The target is a TusA family sulfurtransferase from Ursidibacter, or possibly one domain of it, and the binder is a nanobody. The site is a largely hydrophobic helical surface with strand and loop residues alongside. All structures and outcomes here are computed, and none has been measured in an assay.

Target sequence: MDYQLDLTAYSCPLPLLITKRAIQQLNKGDCLLLKVSPYIIFSDFELLCQQQGDLSITQKANNKYEWLINKN

Starting nanobody: QVQLQESGGGLVQAGSSLRLACAATGSTSGLFFMGWYRQAPGKQRGMVAIIDSNGEAEYADSVKGRFTISRDNAKNTVYLQMNSLKPEDTATYYCHALTMSLRSSRFPVREYWGQGTQVTVSS

In silico complex, binder last:
């Protein structure tokens, strides 16, 4: 399933915490699109995905403020 | 819809304690964060403390060691114990809650606010 989560309305620390809760709800084969604000640091989310395992995260080539998380 | 009801604000002297409570009612399935924000006159609203459904809490640096957030999941109620109060803690305190259901809607995260309770700390 493809999901979308708009984080642009939230300030620190909520974007990371919301994402942490959301990735716990993903099943194998799911994709989560994050819409992020410019102040959000990609490496924090990259670390979060690495700590959970079975997740990959990439920034979209055509929009650096849209990040894709795939549950492998 | 979720409704948040705050209680426990007031006027106290510096060094005193207060305990705020916030009860969530309505469609409370999916609540995962509850917490407290505050706003002093002329300042932006800022996070004070938040707590998830597992009891894991986060605090603003300015209140660490003095404030404690706790949660009663059976009552959908969050508490803020405020010890060693200072005049700079004077603000309107707002209860805040987030619900999430990733699979259920176009708007998987919903945000709710209380009307606020005044805390005034005199020197």

Numbering runs sequentially along each chain, with no antibody scheme. At the start, the nanobody's CDR1 lies against target L17 and R21, and its framework M47 meets target P13. CDR3 covers helical L14, I18, R21, A22 and Q25, and reaches strand residue Y3 and loop residue Y10. Each candidate changes the nanobody and is compared with the template, the best design so far.

The first candidate is S101K, at a CDR3 serine that only grazes target Q25. Predicted affinity is essentially unchanged. The lysine finds no stable partner, which suggests it faces solvent, although binder H96 picks up target L14. The starting design remains the template.

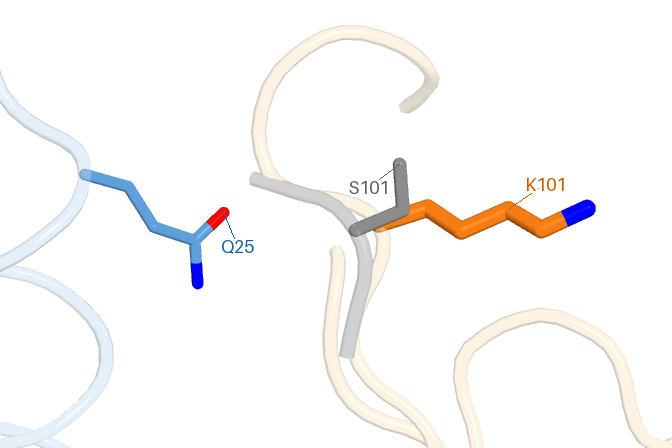
S101K near target Q25, with the old side chain in gray, the new one in orange and target residues in blue. In every panel, a dashed line is a polar contact in that particular model; the text goes by what most predictions agree on, which may be fewer bonds.

L98I/M100A changes a CDR3 leucine resting on target L14 and I18 and a methionine lying across I18, R21 and A22. This candidate ranks lower, and no reliable pose emerges. Alanine probably leaves helix surface uncovered, and isoleucine branches closer to the backbone than leucine, but their effects cannot be separated.

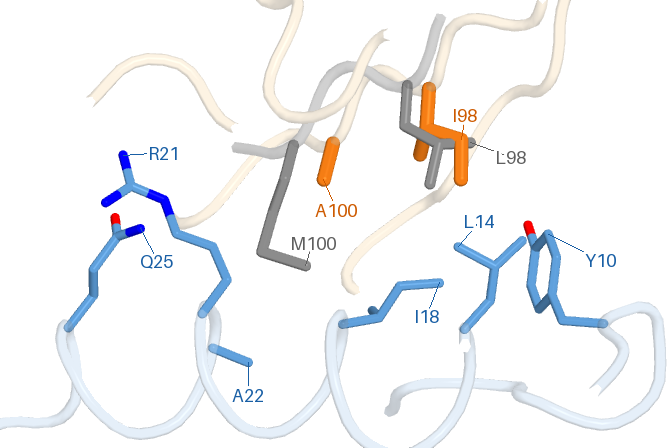
L98I/M100A with target L14, I18, R21 and A22.

L98R alone puts arginine in place of that leucine on target L14 and I18. Predicted affinity falls sharply, and the binder cannot be placed with confidence. Burying a charge against these aliphatic side chains is the likely cost.

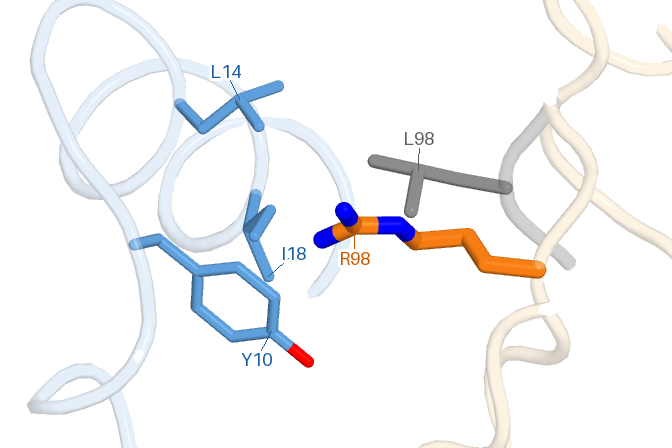
L98R with target Y10, L14 and I18.

M100Q/L102N replaces the methionine on the target helix and a CDR3 leucine that touches target Y3, A22 and Q25, with a backbone hydrogen bond to Q25. The pair is predicted to be harmful. The pose is again uncertain, plausibly because polar amides are poor substitutes on a greasy surface.

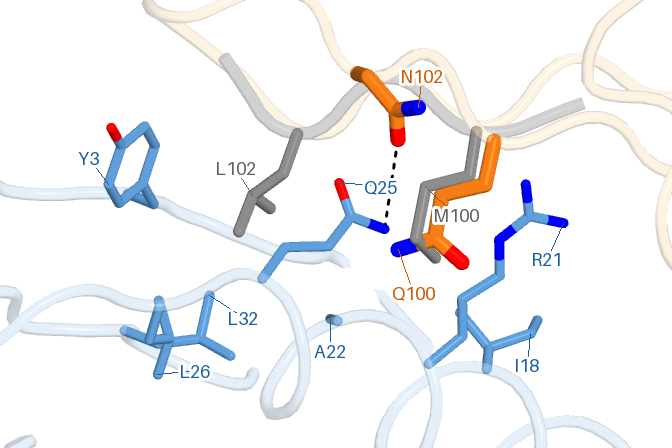
M100Q/L102N with target Y3, I18, R21, A22 and Q25.

L102V/E111Y shortens the same leucine and replaces a CDR3 glutamate lying against target Y10. The combination is predicted to be harmless, but brings no gain and is not kept. The pose shifts: V102 retains only target Y3, and Y111 lies on D6 and A9. New contacts may offset the lost ones.

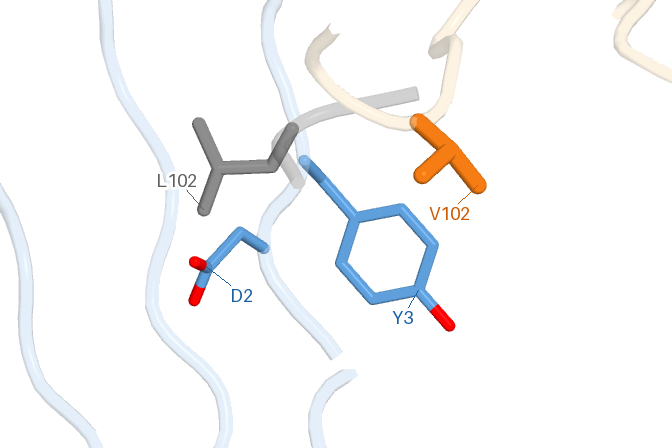
L102V with target D2 and Y3, the old binder superimposed on the new pose.

In I50M/V109F, the CDR2 isoleucine only brushes target P13, L14 and L17, while the CDR3 valine sits against Y10. Predicted affinity decreases. With no dependable pose, crowding by the larger phenylalanine is only a guess, and the methionine could contribute.

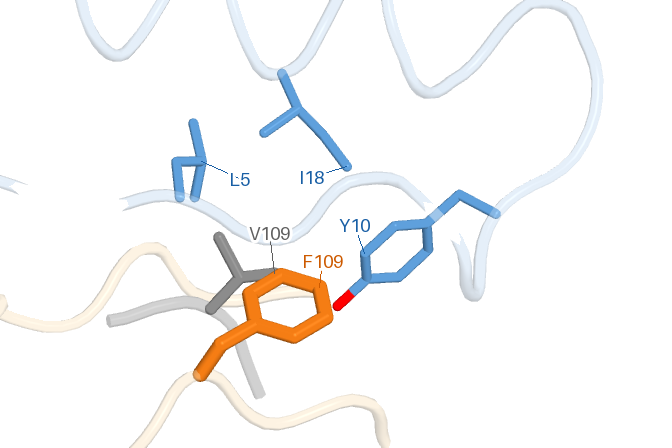
V109F with target L5, Y10 and I18, the variant superimposed on the earlier pose.

S53L/R103Y changes a CDR2 serine just within reach of target R21 and a CDR3 arginine that leans on Y3 and hydrogen-bonds to the Q25 backbone. It ranks level with the template, which stays. L53 still hardly meets R21, and Y103 keeps Y3 without the hydrogen bond, so that bond looks dispensable.

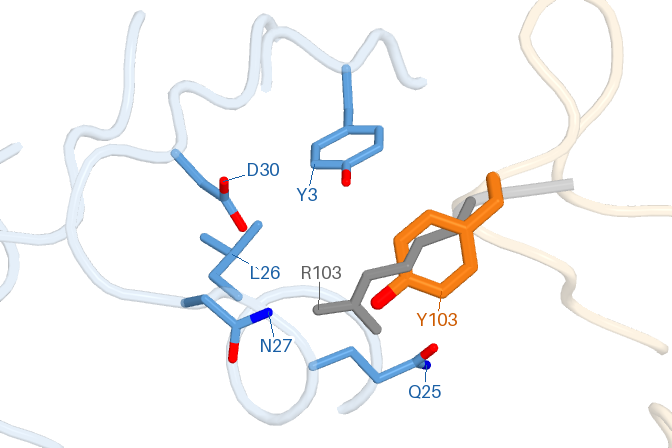
R103Y with target Y3, Q25 and L26.

M100I/V109F alters the methionine over target I18, R21 and A22 and the valine beside Y10. This is expected to reduce affinity, and it yields no trustworthy pose. Isoleucine may lack methionine's reach, but V109F could equally be responsible.

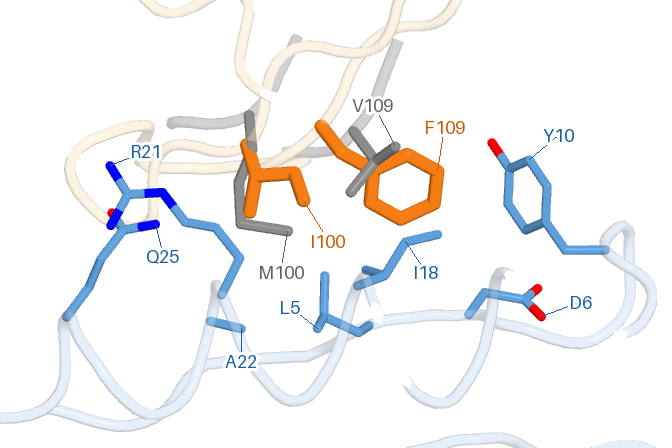
M100I/V109F with target Y10, I18, R21 and A22.

L102I/V109F combines that valine change with an isomer of the leucine on target Y3, A22 and Q25. Predicted affinity falls, and the pose is unresolved. V109F has now fared poorly with three different partners, making bulk at 109 the common suspect, although it is never tested alone.

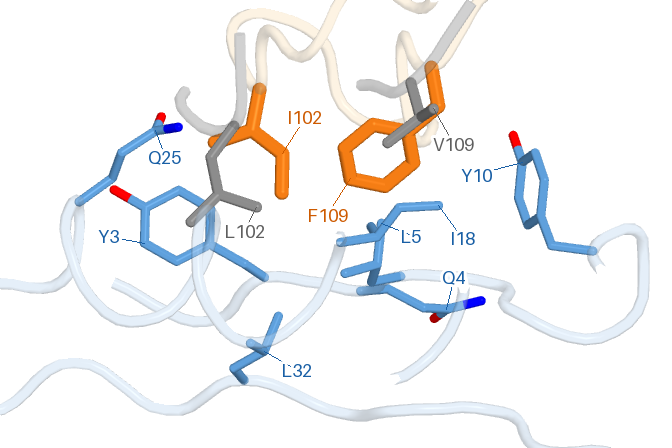
L102I/V109F with target Y3, Y10, I18 and Q25, the variant superimposed on the earlier pose.

F33I/S53D replaces a CDR1 phenylalanine on target L17 and the serine at the edge of R21. Predicted affinity rises substantially, and this becomes the template. I33 fits against both target L14 and L17, and D53 forms a salt bridge with R21. Binder F32 gains target I18, and binder I50 and E58 settle on P13, while R103 leaves Y3. A snugger aliphatic fit and a complementary charge, which leucine at 53 could not offer, probably both help, though neither is isolated.

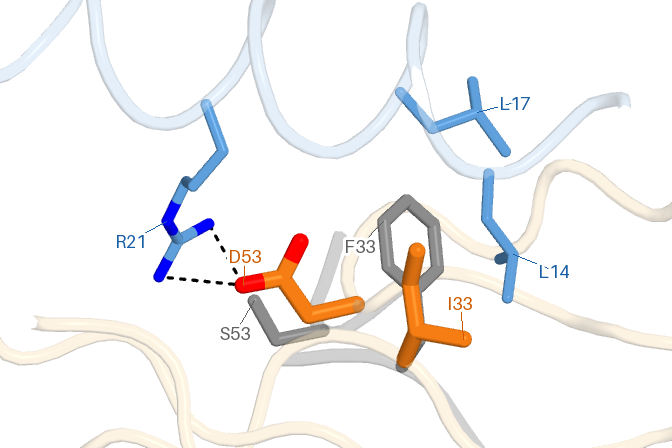
F33I/S53D with target L14, L17 and R21.

R103V/S105W, both in CDR3, changes the arginine bonded to the target Q25 backbone and a serine with no lasting contact. The candidate ranks lower and is dropped. V103 makes no stable contact, while W105 lies on target Q4. Binder W105 and F107 pair with the Q4 backbone, and F107 gains Y3 and A22. However, binder L102 loses its bond to Q25 and P108 leaves L5, so the rearrangement apparently costs more than it returns.

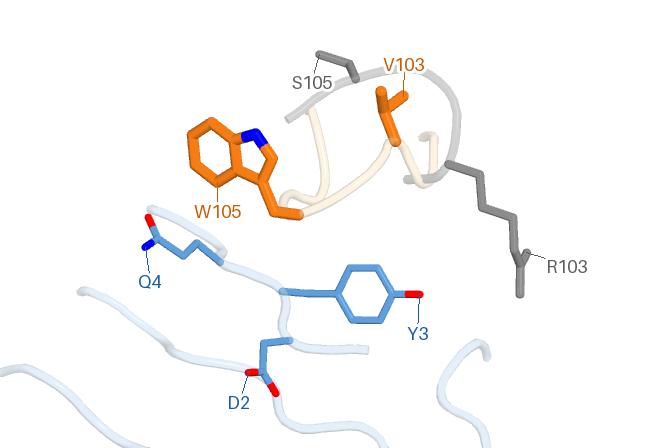
R103V/S105W with target D2, Y3 and Q4, the old binder superimposed on the new pose.

R106T/E111Q changes CDR3 residues that, in this template, only skim target Q4 and Y10 respectively. Predicted affinity increases, and both are carried forward. T106 makes a backbone-to-backbone hydrogen bond with target Q4, and Q111 rests on Y10. Binder L98 also gains Y10, and P108 and the R103 backbone engage Y3, although L102 loses its bond to Q25. Threonine favors extended backbones and may help the loop align with the target strand, while neutral glutamine may sit more easily on the tyrosine ring.

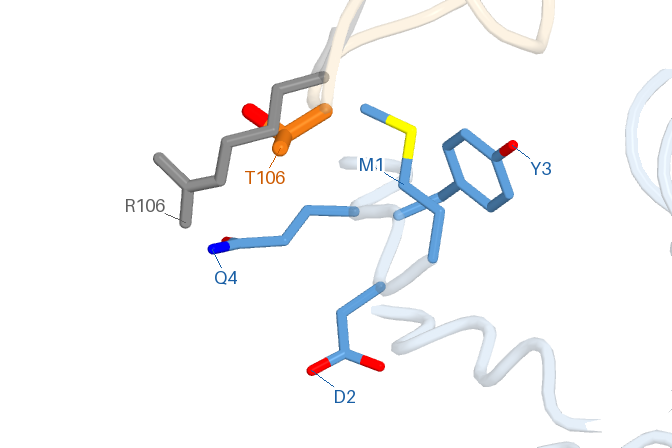
R106T with target D2, Y3 and Q4.

M100F/V109T replaces the methionine on target I18, R21 and A22 and the valine, which now touches L5. The pair is predicted to be helpful and joins the template. F100 keeps the helix contacts and extends to target L5, while T109 lies against Y10 and I18 and hydrogen-bonds to Y10. Binder F32 gains target L17, whereas L98 loses L14 and R103 its bonds to Y3. The ring plausibly fills the space between helix and strand, and threonine adds a hydroxyl at about valine's size.

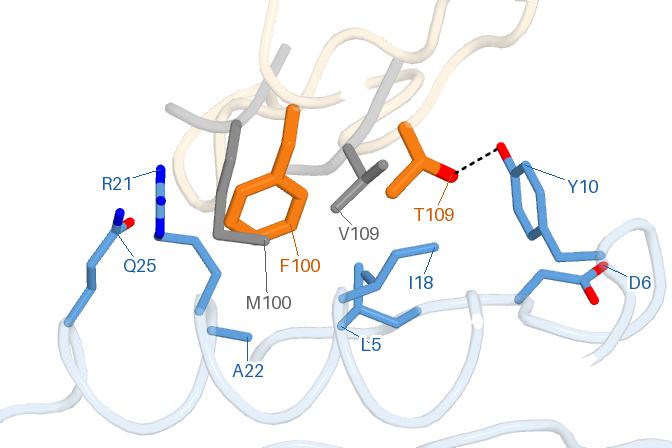
M100F/V109T with target L5, Y10, I18, R21 and A22.

S104G removes a CDR3 side chain with no persistent target contact. The change is expected to reduce affinity and is not kept. G104 comes only faintly near target M1 and Y3. Binder S105 and F107 pair with the Q4 backbone and F107 gains Y3, but F100 and P108 lose L5, and L102 loses Q25. Glycine may make the loop more flexible and so costlier to order.

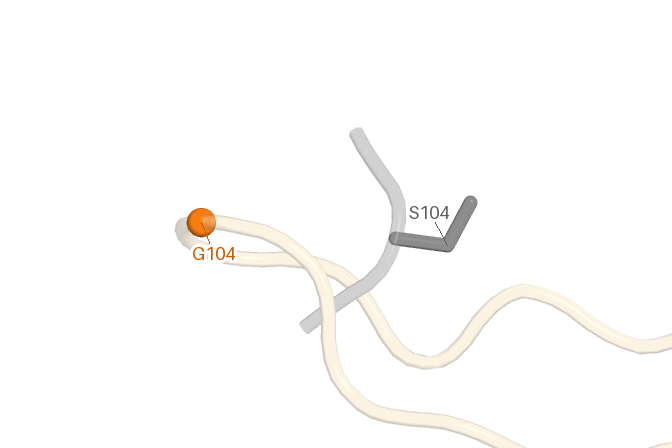
S104G with the old binder superimposed on the new pose and no target residue near enough to draw.

P108L replaces a CDR3 proline resting on target L5. This candidate ranks higher and becomes the template. The leucine has no stable target contact itself, but binder S105 and F107 gain Y3, and S105 pairs with the Q4 backbone. Meanwhile F100 loses L5, L102 loses Q25 and T109 loses I18. Removing proline's constraint may let the loop settle along the strand. Yet S104G produced similar shifts and ranked lower, so the contacts alone do not explain the gain.

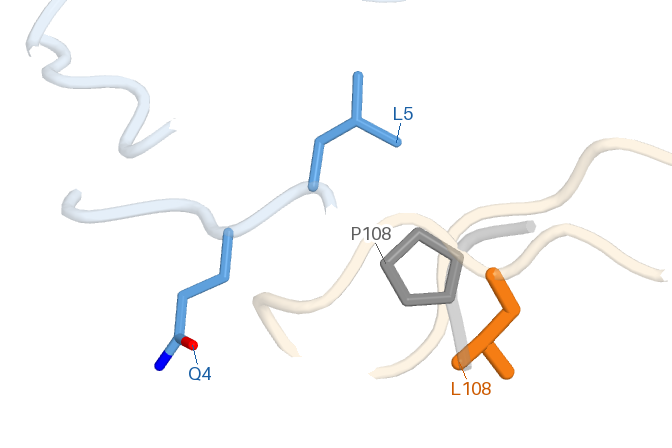
P108L with target Q4 and L5.

F100A/F107L trims two CDR3 rings. F100 covers target I18, R21 and A22, and F107 now nestles among target Y3, L5, A22, Q25 and L32 while pairing with the Q4 backbone. Predicted affinity decreases steeply. A100 loses hold of the target, L107 keeps only L5, A22 and the backbone bond, and binder S105 leaves Y3. The smaller side chains probably leave the hydrophobic center of the interface underfilled.

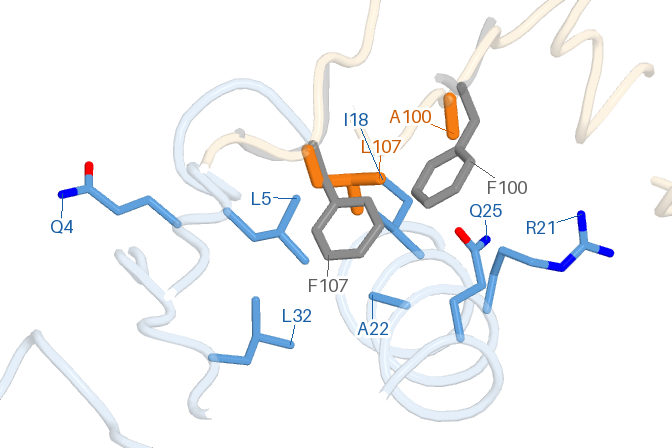
F100A/F107L with target L5, I18, R21, A22, Q25 and L32.

L102W/S105N changes two residues that both touch target Y3, the serine also pairing with the Q4 backbone. It is predicted to be harmful. W102 lies on target Q25 instead, and N105 keeps only the backbone bond. Binder L98 gains target L14 and F107 gains L26, but these apparently do not make up for the packing lost at Y3.

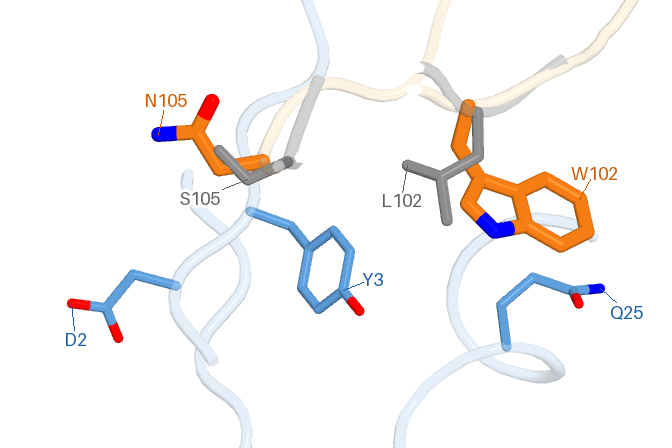
L102W/S105N with target D2, Y3 and Q25.

F100W/L102M enlarges the ring on target I18, R21 and A22 and swaps the leucine on Y3 for methionine. The candidate ranks far lower. Both new residues touch the same partners as before, so the contacts offer no explanation. The indole may be too large, or methionine too flexible.

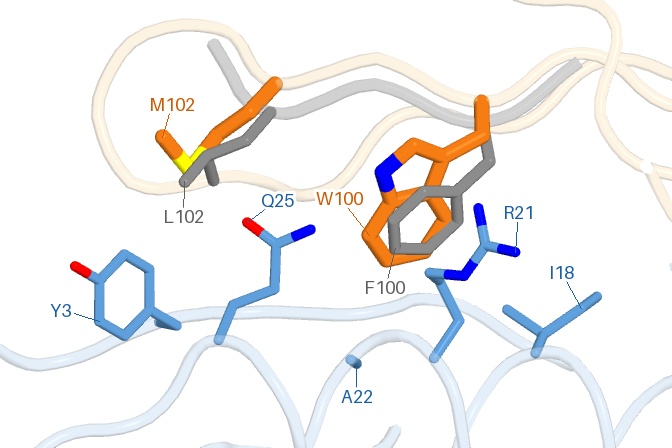
F100W/L102M with target Y3, I18, R21 and A22.

F32R/N54L replaces the CDR1 phenylalanine spanning target L17, I18 and R21, and a CDR2 asparagine at the fringe of R21. Predicted affinity falls a long way. R32 gives up the ring's packing and brings a positive charge close to target R21, while L54 merely grazes R21 and Q24. Repulsion and lost hydrophobic cover at 32 are the likeliest causes.

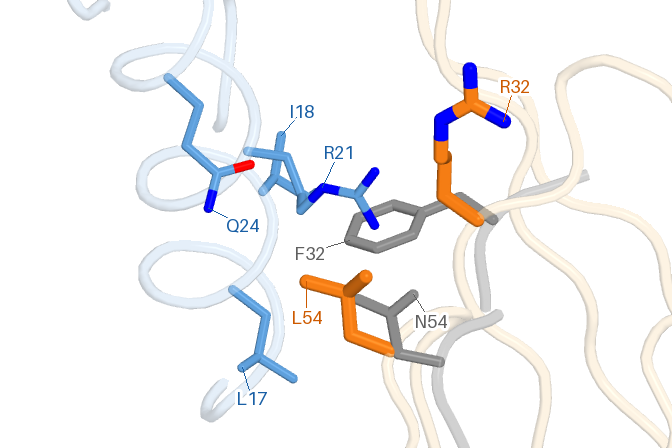
F32R/N54L with target L17, I18, R21 and Q24.

The best design overall is the template left by P108L, carrying F33I/S53D/M100F/R106T/P108L/V109T/E111Q. It ranks far higher than the start, and its interface is modelled with confidence.

Final nanobody: QVQLQESGGGLVQAGSSLRLACAATGSTSGLFIMGWYRQAPGKQRGMVAIIDDNGEAEYADSVKGRFTISRDNAKNTVYLQMNSLKPEDTATYYCHALTFSLRSSTFLTRQYWGQGTQVTVSS

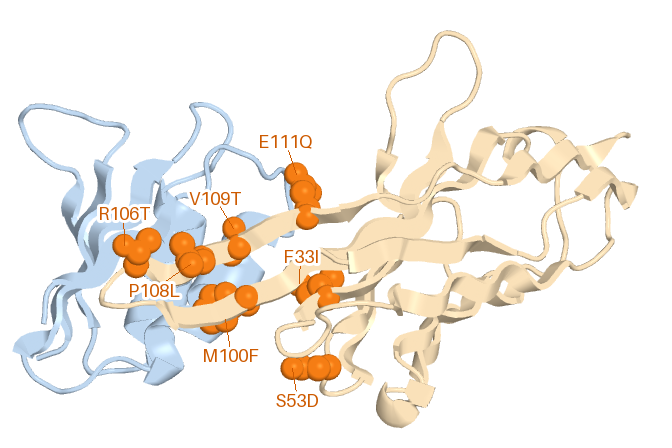
The final complex, with the target in pale blue, the binder in pale orange and side chains that differ from the start as orange spheres.

The predictions favor well-fitted hydrophobic cover over the target's helical surface: binder F32 on L17, I18 and R21, I33 on L14 and L17, L98 on I18 and Y10, and F100 on I18, R21 and A22. They favor aspartate at binder 53 opposite target R21, with I50 and E58 resting on P13. Along the target strand, they favor binder S105 and F107 pairing with the Q4 backbone, the F107 ring lodged between strand and helix, and L102 and S105 against Y3. Threonine at 106 and leucine in place of proline at 108 appear to support that loop. Target Y10 is suited by modest, neutral polar partners, binder T109 and Q111.

The predictions argue against arginine at binder 32 or 98, glycine at 104, phenylalanine at 109, shrinking the ring at 107, and small, polar or oversized residues at 100. Most of these preferences come from paired changes, so only those at 98, 104 and 108 rest on a change made alone.